User: A phenylalanine is the only aromatic residue in the site I am looking at, a mostly helical surface on an HI0074 family nucleotidyltransferase substrate binding protein from Methylococcaceae. What makes a nanobody better against it?

The target sequence is: MPEAYLDSIEQHSRERREDLDGLSVIAAERPFSRIERRAAERALQILIGACIGTAKFWLKAEHLNLPLDAYESFAKLAELQKLSLDELKQWRKIVGMRNALVPDYPAIDADLLRTVLAERSYDFLIDFILKVKRQCTTQR

The starting nanobody is: EVQLQASGGGLVQAGGSLRLSCAASRSYFIAGDMGWYRQAPGKQRELVASISSDGSTEYPDSVKGRFAISRDNAENTVYLQMNSLKPEDTAVYYCNTELWTGREFWGQGTQVTVSS

The two are predicted to dock like this:
Amino acid sequence: MPEAYLDSIEQHSRERREDLDGLSVIAAERPFSRIERRAAERALQILIGACIGTAKFWLKAEHLNLPLDAYESFAKLAELQKLSLDELKQWRKIVGMRNALVPDYPAIDADLLRTVLAERSYDFLIDFILKVKRQCTTQR
Amino acid sequence: EVQLQASGGGLVQAGGSLRLSCAASRSYFIAGDMGWYRQAPGKQRELVASISSDGSTEYPDSVKGRFAISRDNAENTVYLQMNSLKPEDTAVYYCNTELWTGREFWGQGTQVTVSS
């Protein structure tokens, strides 16, 4: 059921936000340990993946063909005026950062990762998931 | 260790050309938009070129048609080709990257001096 998918995504995203909130407090005070760094990278990777899946869900709810490319999913939403042009530019950068989050050898700079956590930049990701759930529930 | 490293500046006669380079660590290269800015003495720092990860470019009118930004994804490097240089192009040139949050990271500058 479409509602069950969005409910599941929201629940897992709120759990990831709880993890990230704890790491955010640490990031504001000191550099991450190796374990904390891996936890932050993994939580962000999962959350960005959830945003990509949510974007594709939204396109499907609009009865559109689903692109293979993650960025193109957000570009199509912007064409439909579901995202502003500024939001689309932000998503281009976020997808770029996800490509830097590779397993087993972190490609992302430790200070860059710490900045994302300390400044709570991940809230943008959670807000997108909640926005889509709200929009898709209302339109039904 | 060095996040962004700009090079290639120097002294050149008006009408001449220079090519600037900015080497970046891979994280900064792929996570944001890369740009070149300049600052002449007594002036505010201004954008002269930007390039996104998809290759889209942006230039102010003052340099459009004379400057070209490009990227080499294999070397994590952006270039600024500056042609038809004018004395008013004299400035310290900086490269930067800008994340989706608006957070900017800056390299050391390289001096470009255009003699008349």

Advisor: We can compare each candidate with the baseline, meaning the best design so far. All structures and outcomes here are computed, and no experiment supports them. Numbering runs sequentially along each chain and follows no antibody scheme. The starting nanobody has no reliable pose on the target.

User: What does E98D do in CDR3?

Advisor: The candidate is inferior by the score. Aspartate keeps the charge on a shorter side chain, but neither version docks convincingly, so contacts cannot explain the difference.

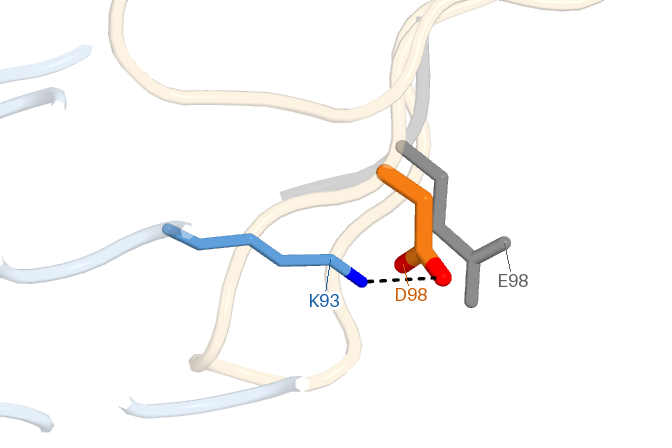
E98D is shown near target Lys93, with the old side chain gray, the new one orange and target residues blue. Dashes in these pictures mark polar contacts in a single prediction; the description keeps to bonds found in a majority of the models.

User: And A31E, in CDR1?

Advisor: By the score, it is inferior. A small methyl group gives way to a longer, charged side chain, and the placement of the binder stays uncertain.

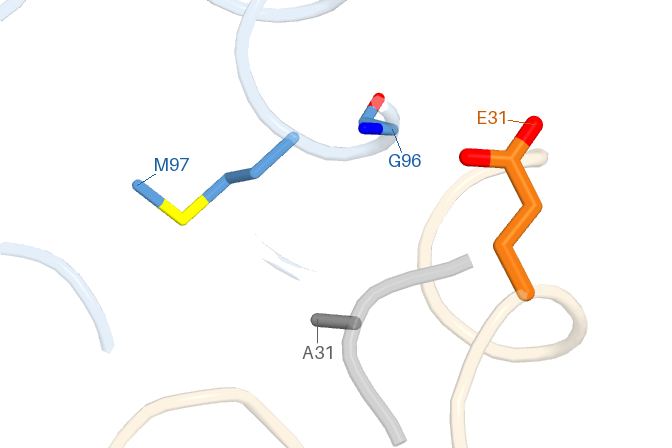
A31E is shown near target Gly96 and Met97, with the old binder laid onto the new pose.

User: How about A31L at the same position?

Advisor: Leucine is also inferior to the baseline, again without a trustworthy pose. Neither a charged nor a hydrophobic enlargement helps, which may point to limited room.

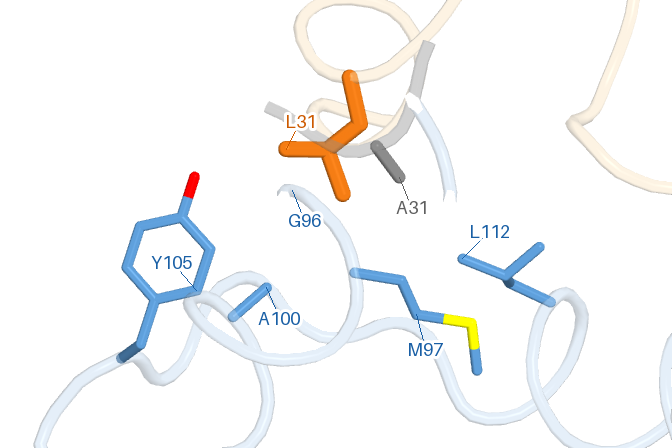
A31L is shown among target Gly96, Met97, Ala100, Tyr105 and Leu112.

User: What happens with Y28L/D33Y, both in CDR1?

Advisor: The pair comes out inferior. It removes a ring at one position and replaces an acid with a ring at the other. With no dependable pose before or after, neither change can be singled out.

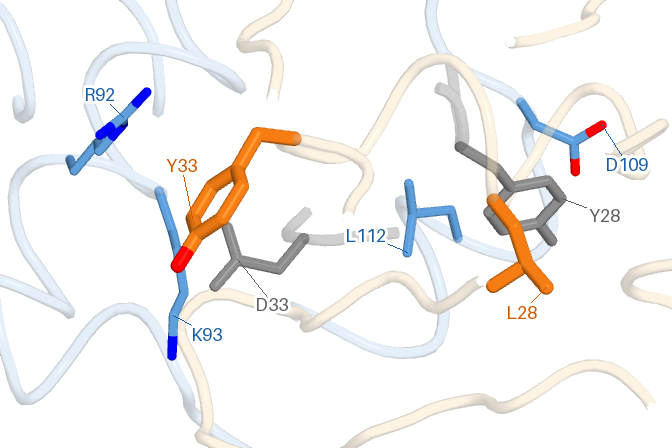
Y28L/D33Y is shown with target Arg92, Lys93, Asp109 and Leu112.

User: And S27T/S52R, across CDR1 and CDR2?

Advisor: This candidate is inferior by the score. One serine gains a methyl branch and the other becomes long and positive, but the docking remains too uncertain to suggest a cause.

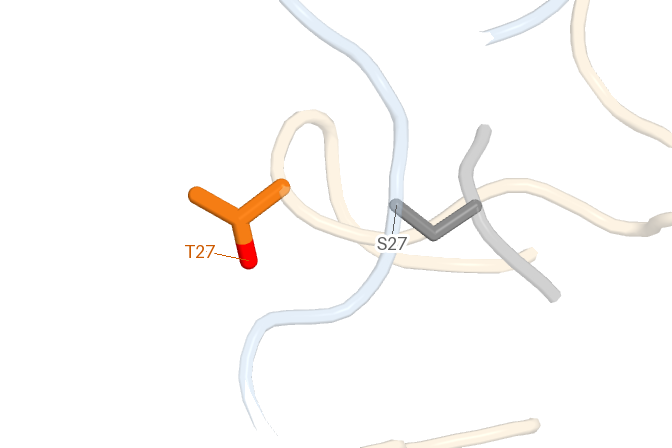
S27T is shown with the old binder laid onto the new pose and no target residue close enough to draw.

User: What about Y28F?

Advisor: It is far superior by the score and becomes the baseline. The nanobody now has a confident pose, in which its Phe28 rests against target Asp109 and Leu112. Only a hydroxyl group has gone, so a plausible inference is that this spot beside a leucine has no good place for tyrosine's polar tip.

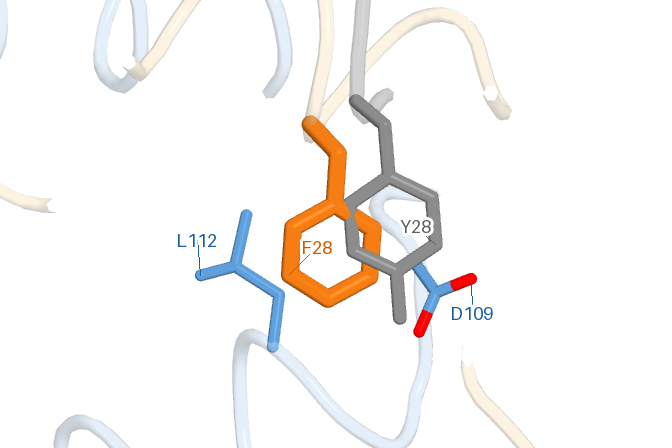
Y28F is shown beside target Asp109 and Leu112.

User: How does F105K fare in CDR3?

Advisor: The score makes it far inferior. The binder's Phe105 lies against target Thr115, and with lysine there the whole pose becomes unreliable. A flexible, charged chain probably cannot replace the ring's broad nonpolar face.

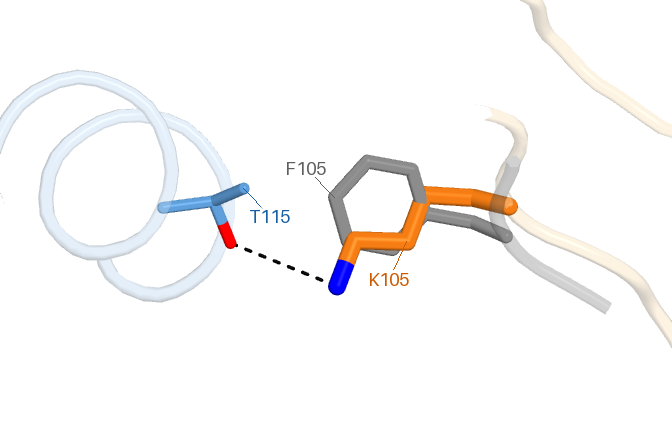
F105K is shown next to target Thr115.

User: What does I30L do in CDR1?

Advisor: Leucine is superior, and it is carried forward. Both residues contact target Gly96, Asn99 and Ala100, so the partners alone do not explain the gain. Leucine branches farther from the backbone and may fit more comfortably over the small glycine and alanine.

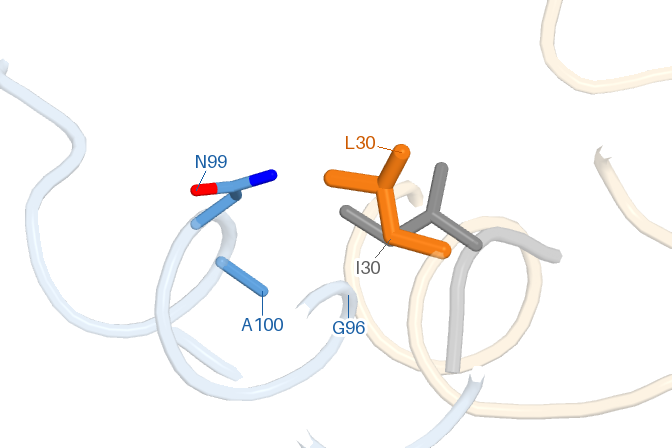
I30L is shown against target Gly96, Asn99 and Ala100.

User: And S53N, in CDR2?

Advisor: It is about level by the score, so serine stays. The binder's Ser53 only grazes target Arg92, whereas asparagine packs against that residue and hydrogen bonds to its backbone. An added hydrogen bond need not be a net gain, perhaps because both partners give up water to form it.

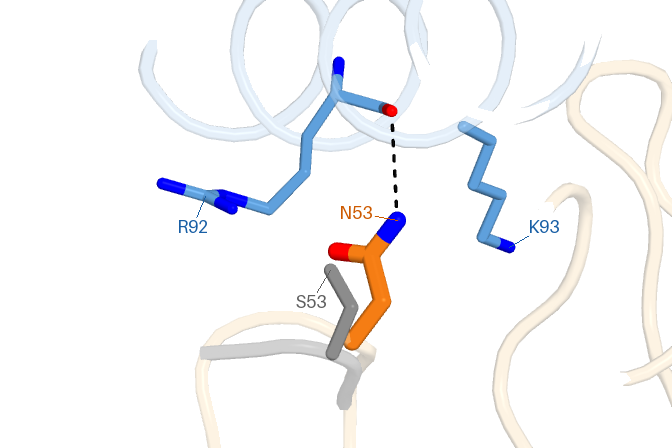
S53N is shown near target Arg92 and Lys93.

User: What comes of E98F?

Advisor: This candidate is far inferior. The backbone hydrogen bond from binder position 98 to target Lys93 survives, but its CDR3 neighbors suffer. Leu99 loses its own backbone bond to Lys93, Trp100 loses its bond to the backbone of target Ser121, and Arg103 no longer packs against target Glu119. The ring seems to unsettle the loop. Since aspartate is also unhelpful here, glutamate's length and charge may both matter.

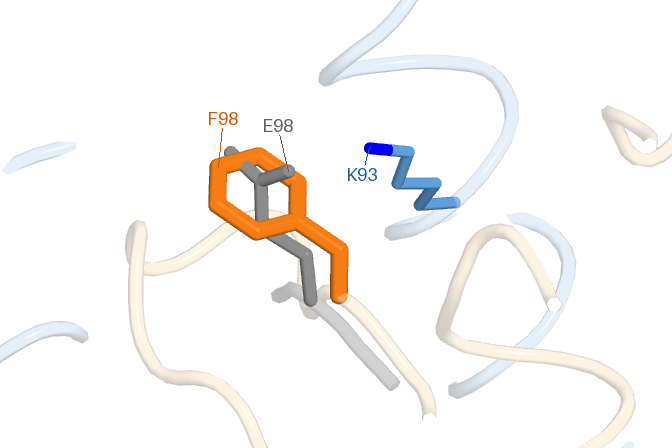
E98F is shown beside target Lys93.

User: How about S27F?

Advisor: By the score it is far inferior. The binder's Ser27 nestles against target Ile108 and hydrogen bonds to the backbone of Asp109, both in a loop. Phenylalanine leaves no credible pose, likely because it is much bulkier and has no hydroxyl to offer.

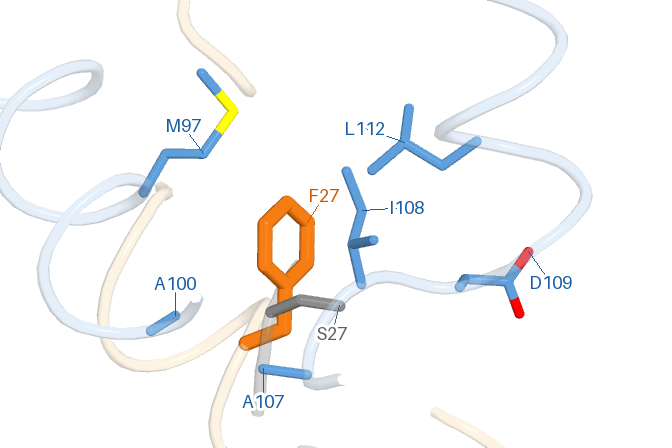
S27F is shown among target Met97, Ala100, Ala107, Ile108, Asp109 and Leu112.

User: What about F28H/A31Y?

Advisor: Together they are far inferior to the baseline. Before the changes, binder Phe28 contacts target Asp109 and Leu112, and binder Ala31 touches target Met97. Afterward, the pose is uncertain. A more polar ring at 28 or crowding at 31 could be responsible, and this candidate cannot separate them.

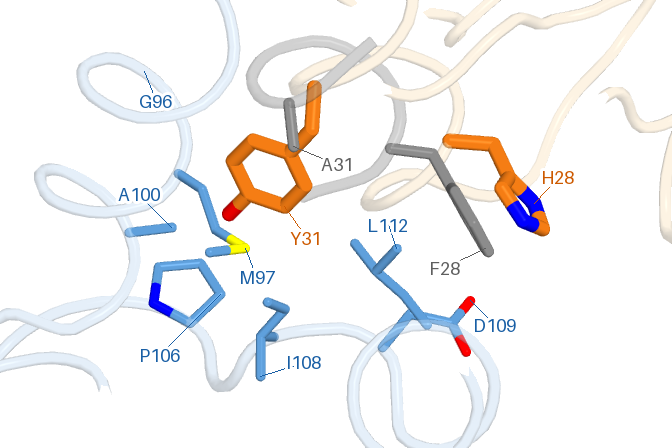
F28H/A31Y is shown with target Gly96, Met97, Ala100, Pro106, Ile108, Asp109 and Leu112.

User: What does S53R do?

Advisor: Arginine is inferior by the score. The serine's faint contact with target Arg92 is exchanged for an equally faint one with target Asn99. A positive charge near Arg92 may be unwelcome, which would fit with neutral asparagine being tolerated.

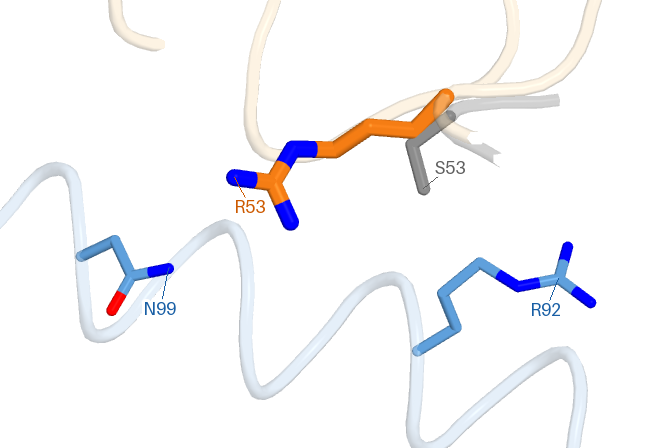
S53R is shown near target Arg92 and Asn99.

User: And F105M?

Advisor: It proves far inferior. Methionine keeps the contact with target Thr115 and adds one with Asp111. Over in CDR1, however, Ala31 loses target Met97, and Asp33 loses both its packing and its salt bridge with target Lys93. Taken with the lysine result, this suggests that the rigid ring helps seat the whole binder in a way that flexible chains do not.

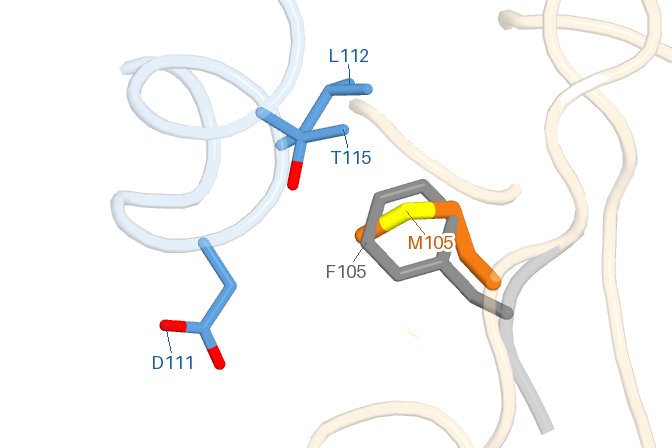
F105M is shown with target Asp111, Leu112 and Thr115.

User: What happens with A31Y alone?

Advisor: The candidate is far inferior by the score. Alanine sits against target Met97, while tyrosine leaves the binder without a reliable placement. This change is enough to lose the pose, so the effect of F28H remains unknown. Glutamate, leucine and tyrosine all fall short of alanine, which suggests a tight space.

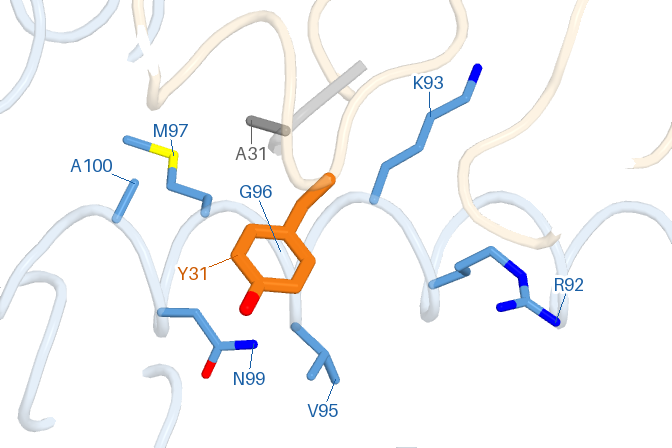
A31Y is shown laid onto the earlier design's pose, near target Arg92, Lys93, Val95, Gly96, Met97, Asn99 and Ala100.

User: And S27T by itself?

Advisor: Threonine is far inferior to the baseline. It preserves the serine's contact with target Ile108 and the hydrogen bond to the Asp109 backbone, and it adds packing against target Ala100 and Asp109. Those contacts do not account for the drop. The extra methyl may strain a close fit, consistent with the result for phenylalanine.

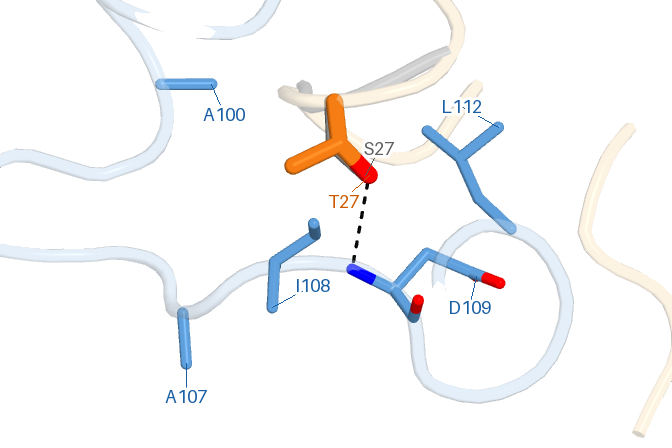
S27T is shown among target Ala100, Ala107, Ile108, Asp109 and Leu112.

User: How does W100F/E104Q fare in CDR3?

Advisor: The pair is superior by the score, and both changes join the baseline. Like the tryptophan, binder Phe100 packs against target Gln90, Lys93, Ile94, Met97, Ser121 and Phe124, the site's lone aromatic residue, and its backbone hydrogen bonds to Gln90. It gives up the contact with Val116 and the bond to the Ser121 backbone. Binder position 104 has no lasting target contact as either glutamate or glutamine.

Elsewhere, binder Glu98 gains a salt bridge with target Lys93, and the backbone of binder Val2 gains a hydrogen bond to target Asp111. The smaller ring may let the loop settle better, or removing a negative charge may help near the target's acidic residues. Neither change can take the credit alone.

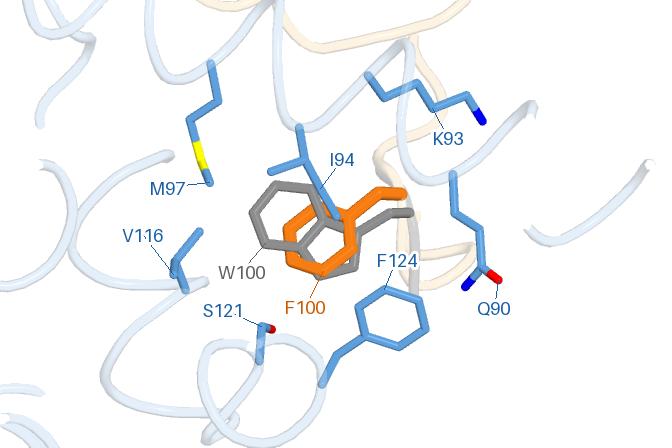
W100F is shown among target Gln90, Lys93, Ile94, Met97, Val116, Ser121 and Phe124.

User: What about F28M?

Advisor: Methionine is superior by the score and is kept. It lies against target Asp109 and Leu112, as phenylalanine does, while the surroundings shift. Binder Gln3 now packs against Asp109 and hydrogen bonds to Asp111, and binder Ser27 gains another hydrogen bond to Asp109. In exchange, Val2 loses its bond to Asp111, and Leu30 loses contact with target Gly96. A flexible nonpolar chain may cover Leu112 while letting nearby polar groups approach the aspartates.

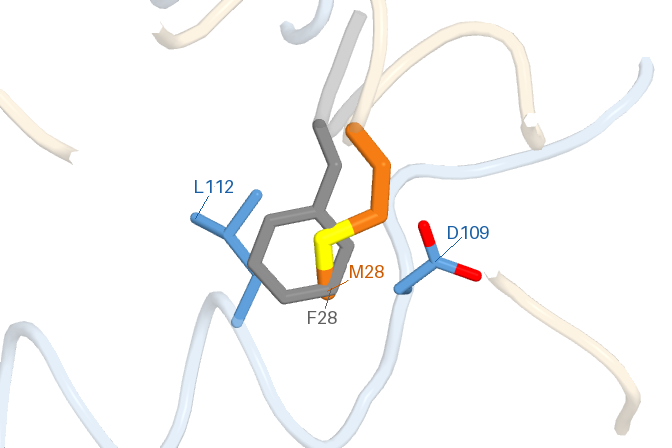
F28M is shown beside target Asp109 and Leu112.

User: Which design is best overall?

Advisor: The one carrying Y28M/I30L/W100F/E104Q. It is far superior to the start by the score and has a confident predicted interface, though whether it really binds is unknown.

Its sequence is: EVQLQASGGGLVQAGGSLRLSCAASRSMFLAGDMGWYRQAPGKQRELVASISSDGSTEYPDSVKGRFAISRDNAENTVYLQMNSLKPEDTAVYYCNTELFTGRQFWGQGTQVTVSS

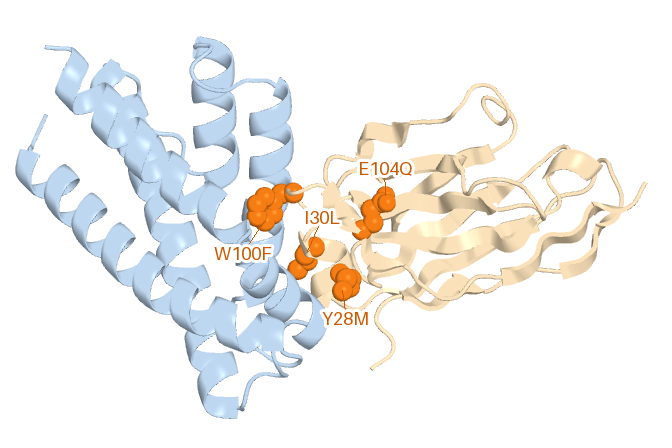
The whole final complex is shown with the target pale blue, the binder pale orange and the side chains that differ from the start as orange spheres.

User: So what does this target want from a binder?

Advisor: The predictions favor nonpolar packing by CDR1 and CDR3, with polar contacts around it. In CDR1, they favor methionine, or failing that phenylalanine, at 28 against target Leu112, and leucine at 30 against target Asn99 and Ala100. Small residues suit the close approaches, with Ser27 at the target's Ile108 and Asp109, and Ala31 at its Met97.

In CDR3, the modelled interface rests on an aromatic ring at 100, reaching target Ile94, Met97 and Phe124, and on phenylalanine at 105, covering target Asp111, Leu112 and Thr115. The preference for Phe100 over tryptophan is seen only together with Gln104.

The best design also matches the target's charges. Binder Asp33 and Glu98 pair with target Lys93, binder Asp54 with target Arg92, binder Arg26 with target Asp104, and binder Arg103 with target Glu119. Framework residues Gln3 and Ser25 hydrogen bond to target Asp111 and Asp109, respectively. Most of these pairings are not probed individually.

The predictions disfavor enlarging binder positions 27 or 31, tyrosine at 28, arginine at 53, aspartate or phenylalanine at 98, and a flexible chain in place of the ring at 105. They also caution against judging a change by the contacts it adds, since the fit of the rest of the binder can matter more.